# Mutations in a nanobody directed at a sponge HIRAN domain

The target, a HIRAN domain-containing protein from Amphimedon queenslandica: MATSASSSTMSEFSVQSYIRGYHAYMHMWEPFVGEQIQLKKEPDNPHDRFSVAVEKNGLIVGHIPYNLAPTVSAFLSRPRNSGVAEVTGSKVNRGAGYGLEIPCTYKFYGPKPYIDKLKTIFSNLNCDGVL

The starting nanobody, numbered sequentially along its chain: QVQLVESGGGLVQPGGSLRLSCAASGFIISNSLMGWYRQAPGKQRELVARFKDDLLIDYADSVKGRFTISGDNAKNTVYLQMNSLKPEDTAVYYCNAVVLSRDEYVRNKEYWGQGTQVTVSS

Computed backbone of the complex, before any changes:
Amino acid sequence: MATSASSSTMSEFSVQSYIRGYHAYMHMWEPFVGEQIQLKKEPDNPHDRFSVAVEKNGLIVGHIPYNLAPTVSAFLSRPRNSGVAEVTGSKVNRGAGYGLEIPCTYKFYGPKPYIDKLKTIFSNLNCDGVL
Amino acid sequence: QVQLVESGGGLVQPGGSLRLSCAASGFIISNSLMGWYRQAPGKQRELVARFKDDLLIDYADSVKGRFTISGDNAKNTVYLQMNSLKPEDTAVYYCNAVVLSRDEYVRNKEYWGQGTQVTVSS
């Protein structure tokens, strides 16, 4: 059983999800499968200080879903932790009335103890079919 | 309804200790990102400590090694142990809760307590 004594070891964790709000940004980019896009915290966002944007070339092009955002924001606040979104399909409208989204895998990197904790938190979030 | 009730503030001499409590009702703290913030007169509210279970713990640099955040899930209560208090720690301390949504389309809900005054002076 791994302990914090091996915390210098970097690990990774991925979750399948969506980039929200693509319809507002479709004039700025056309995603392709395999494209990796940076995650950027928005602590100064007046509507949601835990918002995490998906950022391409300095421009916001979407957002992480609300149920993931506070955990990802906290994870990304650690100096050695990082993450990206990797596009896995074409834009879709899933019929929830929230417009177009981009299917993706969110990929997270960091010391193993933080990644193991992230896995635990996300396992509790997946009961509603975010996969 | 959701409530956050802070207690444990007061007047203390430099070098002293206080333990703040934040009793939560209307939600379960283990499903939440819990925190303590403080605001001194004329200053912006600042993060002191933030806690999600024992997984995500942040401290402001000014309090590291002196303050400890912890939780008691059975009592649904979050604590801030404040040791080696300094005059610059004087502020109103606010409990904060971000109740995490399980829905990708529904915003998380944020709640604040009324605050408890901590005064460190000789």

The site combines target helices bearing Tyr66, Pro70 and Lys117 with loops bearing Arg49, Phe50, Arg94 and Tyr98. The binder meets it mainly through CDR3, with contributions from CDR1, CDR2 and the framework. All structures and outcomes here come from computation, and no affinity is measured. Each mutant is compared with the parent, the best design so far.

## Serine 101 to asparagine, tyrosine 105 to histidine

In CDR3, Ser101 grazes target Asn67, while Tyr105 hydrogen-bonds to target Arg94 and Glu101 and packs against Ala96 and Tyr98. According to the prediction, these mutations leave the binder no better or worse at holding the target, so the parent stays. His105 retains the Tyr98 and Glu101 contacts, which may suffice.

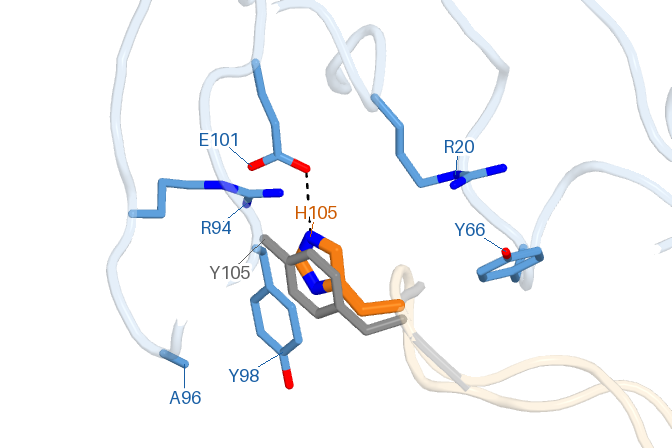
Tyrosine 105 to histidine near target Arg94, Tyr98 and Glu101, with the old side chain gray, the new orange and the target blue. Only one of the repeated predictions is pictured each time, with dashes for its possible hydrogen bonds; the discussion ignores those that don't recur across predictions.

## Glutamate 104, tyrosine 105 and valine 106 to lysine

Binder Glu104 forms a salt bridge with target Arg94, packs against Pro65 and bonds backbone to backbone with Tyr66, which its neighbor Val106 only brushes. Where all three lysines are introduced, predicted affinity falls steeply. No reliable pose emerges, plausibly because positive charge replaces the partner of Arg94.

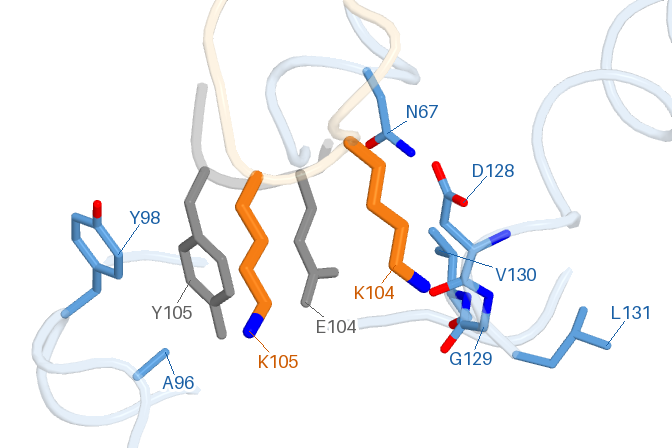
Glutamate 104 and tyrosine 105 to lysine, overlaid on the parent's pose, near target Asn67 and Tyr98.

## Asparagine 96 to glycine, glutamate 104 to phenylalanine

Binder Asn96 hydrogen-bonds to target Arg49, and Glu104 pairs with target Arg94. If both are replaced, the binder is expected to bind worse. Its placement becomes uncertain; either lost arginine contact could be responsible.

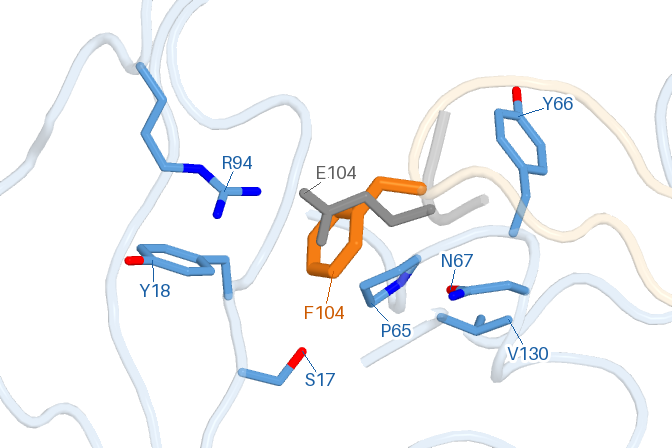
Glutamate 104 to phenylalanine near target Pro65, Tyr66 and Arg94.

## Tyrosine 105 to arginine, asparagine 108 to lysine

Besides the Tyr105 contacts, this pair affects binder Asn108, which bonds to the target's Tyr66 backbone and touches Pro70. Under these mutations, the modelled interface becomes weaker. Lys108 gains a salt bridge to target Asp48, but Arg105 sits near the like-charged Arg94. Both original residues' hydrogen bonds disappear, perhaps outweighing the gain.

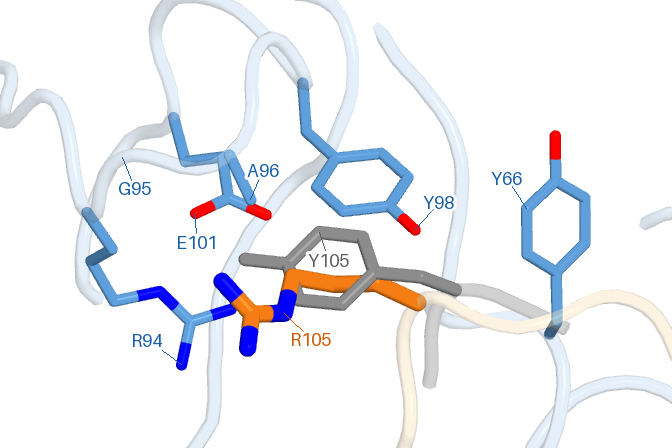
Tyrosine 105 to arginine near target Arg94, Tyr98 and Glu101.

## Leucine 100 to methionine, glutamate 104 to valine

Binder Leu100 rests on target Pro70, and Glu104 supplies the Arg94 salt bridge. According to the prediction, this pair makes the binder much worse at holding the target. The pose is again unresolved, and the missing acid is a likely cause.

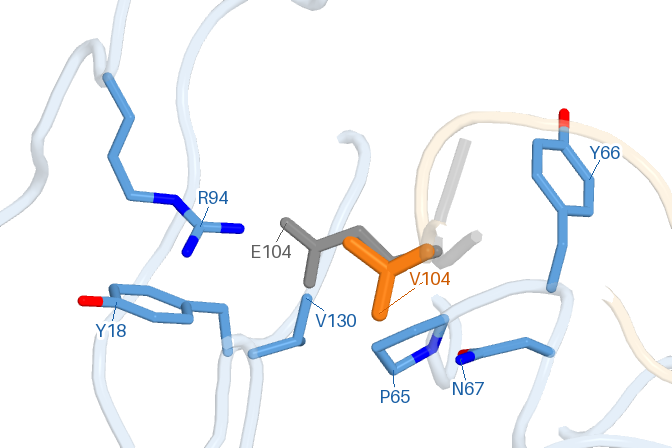
Glutamate 104 to valine near target Pro65, Tyr66 and Arg94.

## Isoleucine 57 to glutamate, arginine 107 to isoleucine

Ile57 in CDR2 bonds through its backbone to target Arg78; binder Arg107 bonds to and packs against Tyr66. Where these mutations are made, predicted affinity is preserved, and the parent stays. Glu57 keeps the backbone bond, and Ile107 packs against target Asp48 and Tyr66, suggesting that packing can suffice there.

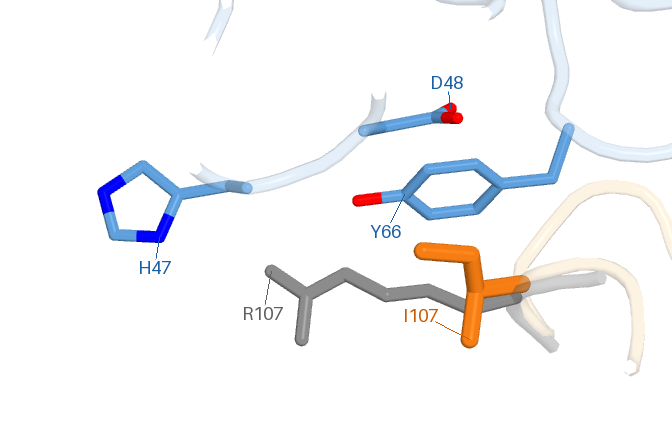
Arginine 107 to isoleucine near target His47, Asp48 and Tyr66.

## Glutamate 104 to aspartate, tyrosine 105 to arginine

Both binder residues engage target Arg94, with Glu104 also lying near the negatively charged target Glu101. If both are changed, the binder is expected to bind better, and this mutant becomes the parent. The shorter Asp104 keeps the salt bridge without approaching Glu101, probably easing repulsion. Arg105, despite its charge, bonds to the Arg94 backbone and packs against target Arg94, Tyr98 and Glu101. Neither mutation's share is isolated.

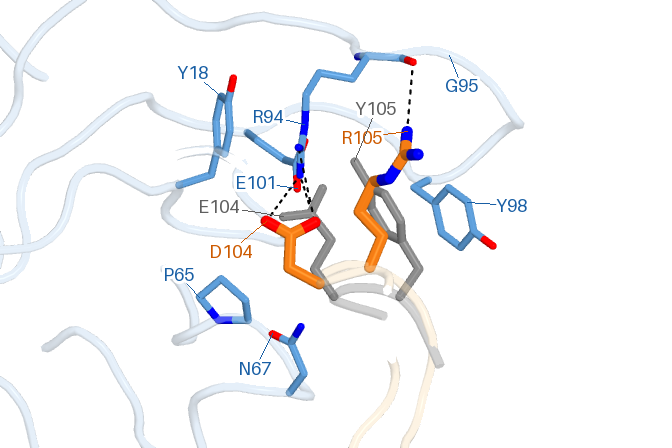
Glutamate 104 to aspartate and tyrosine 105 to arginine near target Pro65, Arg94 and Tyr98.

## Serine 101 to threonine, arginine 105 to tyrosine

Binder Ser101 now makes a backbone bond to target Asn67, and Arg105 lies against Arg94. Under these mutations, the predicted interface becomes far weaker. Tyr105 recovers its original contacts, but Thr101 trades the backbone bond for packing, and binder Leu100 loses a recently gained contact with target Leu125. These shifts hardly explain so large a drop.

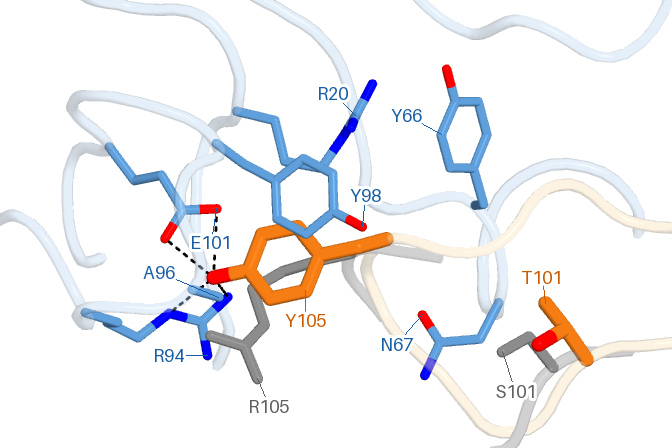
Serine 101 to threonine and arginine 105 to tyrosine near target Asn67, Arg94 and Tyr98.

## Leucine 100 to proline, aspartate 103 to asparagine

Binder Leu100 spans target Pro70 and Leu125, whereas Asp103 only skims Asn67. According to the prediction, these mutations make the binder worse at holding the target. Pro100 reaches only Leu125 and may constrain the loop; new CDR2 contacts apparently fail to compensate.

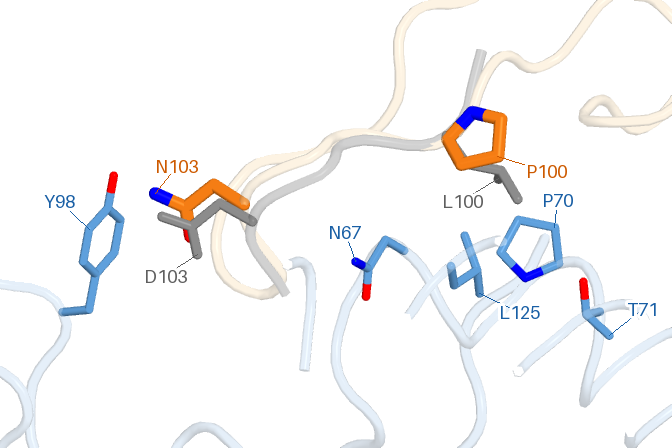
Leucine 100 to proline and aspartate 103 to asparagine near target Asn67, Pro70 and Leu125.

## Valine 98 to threonine, aspartate 104 and valine 106 to asparagine

Binder Val98 packs against target Phe50, Asp104 pairs with Arg94, and Val106 makes little contact. Where these three mutations are made, computed affinity slips. Thr98 still meets Phe50, and Asn106 bonds to target Tyr98. However, neutral Asn104 offers Arg94 only a hydrogen bond and loses the Tyr66 backbone bond, the likeliest costs.

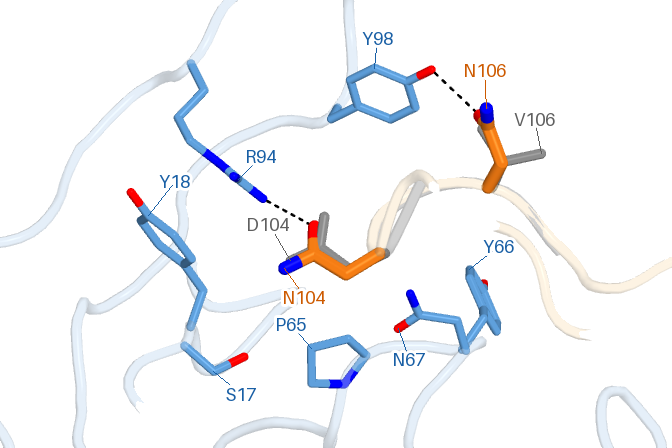
Aspartate 104 and valine 106 to asparagine near target Tyr66, Arg94 and Tyr98.

## Isoleucine 29 to phenylalanine, lysine 52 to methionine, lysine 109 to glutamate

Lys52 in CDR2 touches target Ile121; binder Ile29 and Lys109 have no persistent contacts. If all three are changed, the binder is expected to bind better, and this mutant becomes the parent. Met52 packs against target Pro70, Thr71 and Ile121, while binder Asp53 gains a salt bridge to Lys117. An uncharged chain plausibly suits this largely nonpolar patch, although the other two mutations may contribute indirectly.

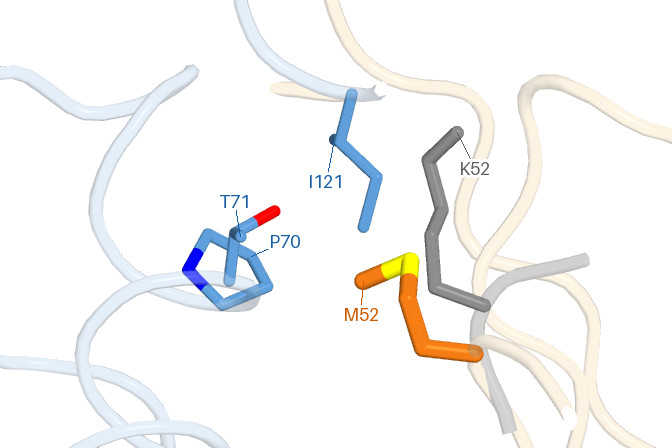
Lysine 52 to methionine near target Pro70, Thr71 and Ile121.

## Arginine 105 to lysine, valine 106 to leucine

Binder Arg105 bonds to the target's Arg94 backbone and packs against Arg94 and Tyr98; Val106 remains peripheral. Under these mutations, the modelled interface is neither stronger nor weaker, so the parent stays. Lys105 preserves the packing without the bond, suggesting that the bond is dispensable.

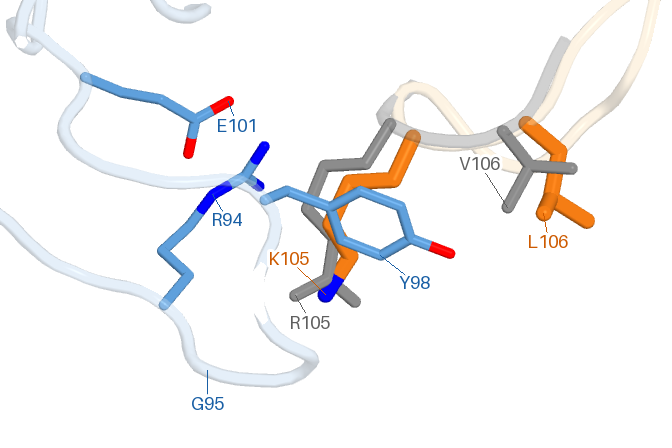
Arginine 105 to lysine and valine 106 to leucine near target Arg94 and Tyr98.

## Serine 101 to glutamine, aspartate 104 to glutamate

Binder Ser101 and Asp104 engage target Asn67 and Arg94, respectively. According to the prediction, these mutations make the binder worse at holding the target. Both contacts survive, but Glu104 again approaches target Glu101, and binder Arg105 loses its bond. Renewed repulsion is plausible, though Gln101 may also matter.

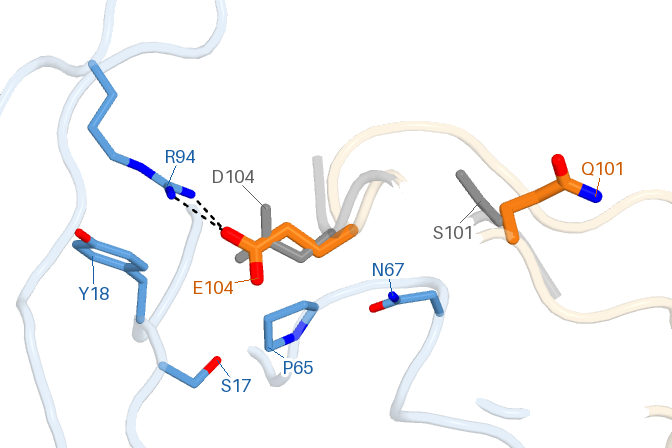
Serine 101 to glutamine and aspartate 104 to glutamate near target Pro65, Asn67 and Arg94.

## Leucine 55 to methionine, asparagine 108 to arginine

Leu55 in CDR2 packs against target Pro113, Tyr114 and Lys117, and binder Asn108 bonds to the Tyr66 backbone. Where both are replaced, predicted affinity drops sharply. Met55 loses Pro113. Arg108 keeps its bond and pairs with target Asp48, but binder Arg107 loses its hold on His47 and Tyr66, perhaps crowded out by its longer, positive neighbor.

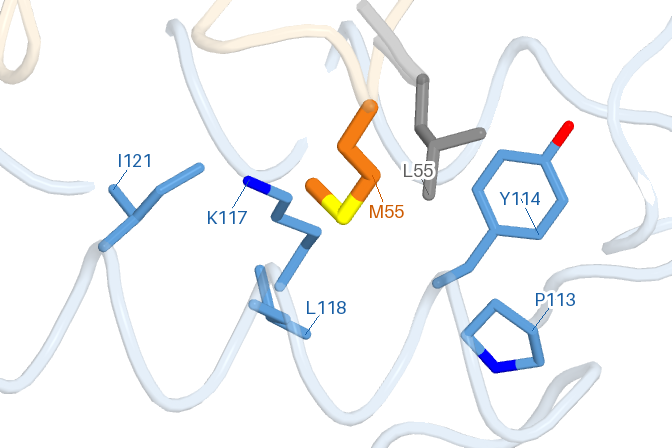
Leucine 55 to methionine near target Pro113, Tyr114 and Lys117.

## Arginine 102 to tyrosine, arginine 105 to phenylalanine

Binder Arg102 lightly touches the target loop around Leu125, and Arg105 lies against Arg94. If both become aromatic, the binder is expected to bind worse. Tyr102 packs against Leu125, while Phe105 meets target Arg20 and Tyr98 but leaves Arg94, a loss that may contribute.

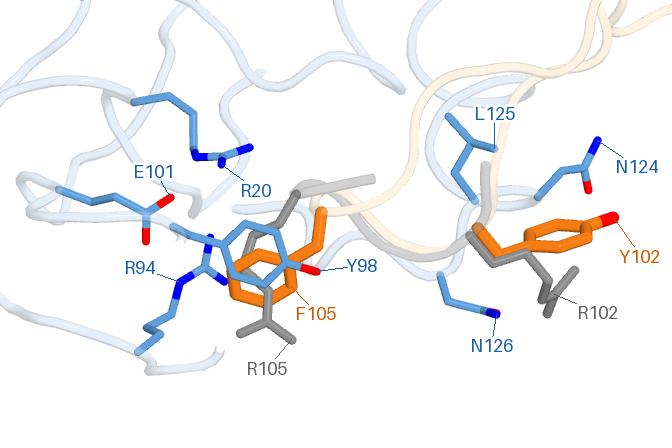
Arginine 102 to tyrosine and arginine 105 to phenylalanine near target Arg20, Tyr98 and Leu125.

## Leucine 33 and arginine 107 to tyrosine

Leu33 in CDR1 packs against target Phe50; binder Arg107 bonds to His47 and Tyr66 and packs against the latter. Under these mutations, the predicted interface becomes stronger, and the mutant becomes the parent. Tyr33 meets Phe50 and Tyr107 meets Tyr66, without arginine's hydrogen bonds. The pose shifts, bringing binder Ser30 and Asn31 to target Lys117 and Ile121. Aromatic packing, the shift or both may explain the gain.

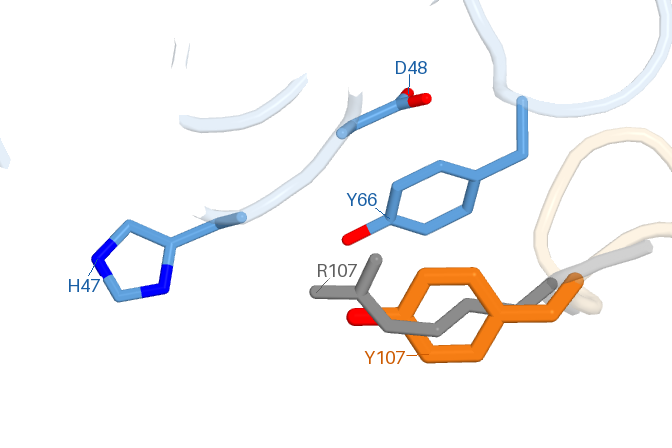
Arginine 107 to tyrosine near target His47, Asp48 and Tyr66.

## The resulting design and the target's preferences

The best design carries Phe29, Tyr33, Met52, Asp104, Arg105, Tyr107 and Glu109. It has a confidently modelled interface and is predicted to bind far better than the starting nanobody.

Its sequence is: QVQLVESGGGLVQPGGSLRLSCAASGFIFSNSYMGWYRQAPGKQRELVARFMDDLLIDYADSVKGRFTISGDNAKNTVYLQMNSLKPEDTAVYYCNAVVLSRDDRVYNEEYWGQGTQVTVSS

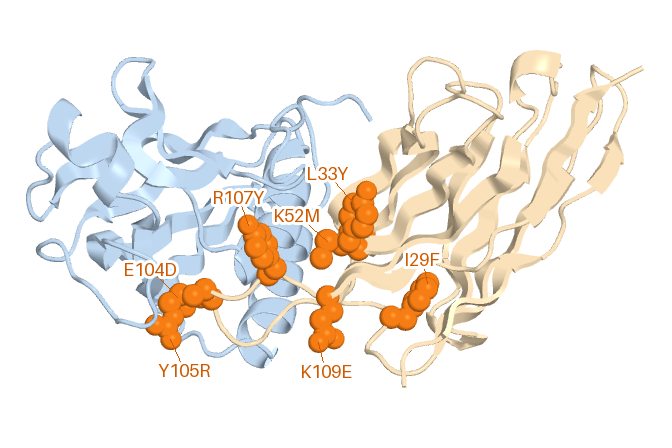
The final complex, with the target pale blue, the binder pale orange and the mutated side chains as orange spheres.

The predictions most consistently favor an acid at binder position 104, preferably aspartate, facing target Arg94. Beside it, arginine or lysine at 105 packs against target Arg94 and Tyr98. They also favor tyrosines at binder positions 33 and 107 against target Phe50 and Tyr66, methionine at 52 against Thr71, and leucines at 55 and 100 against the target's helices. Binder Tyr37, Asn96 and Glu110 supply polar partners for target Arg49, while Ser101 and Asn108 bond to Asn67 and the Tyr66 backbone.

The predictions disfavor losing the negative charge at binder position 104, placing a long positive side chain at 108, and introducing proline at 100 or threonine at 101. Because every mutant combines mutations, these preferences remain inferences.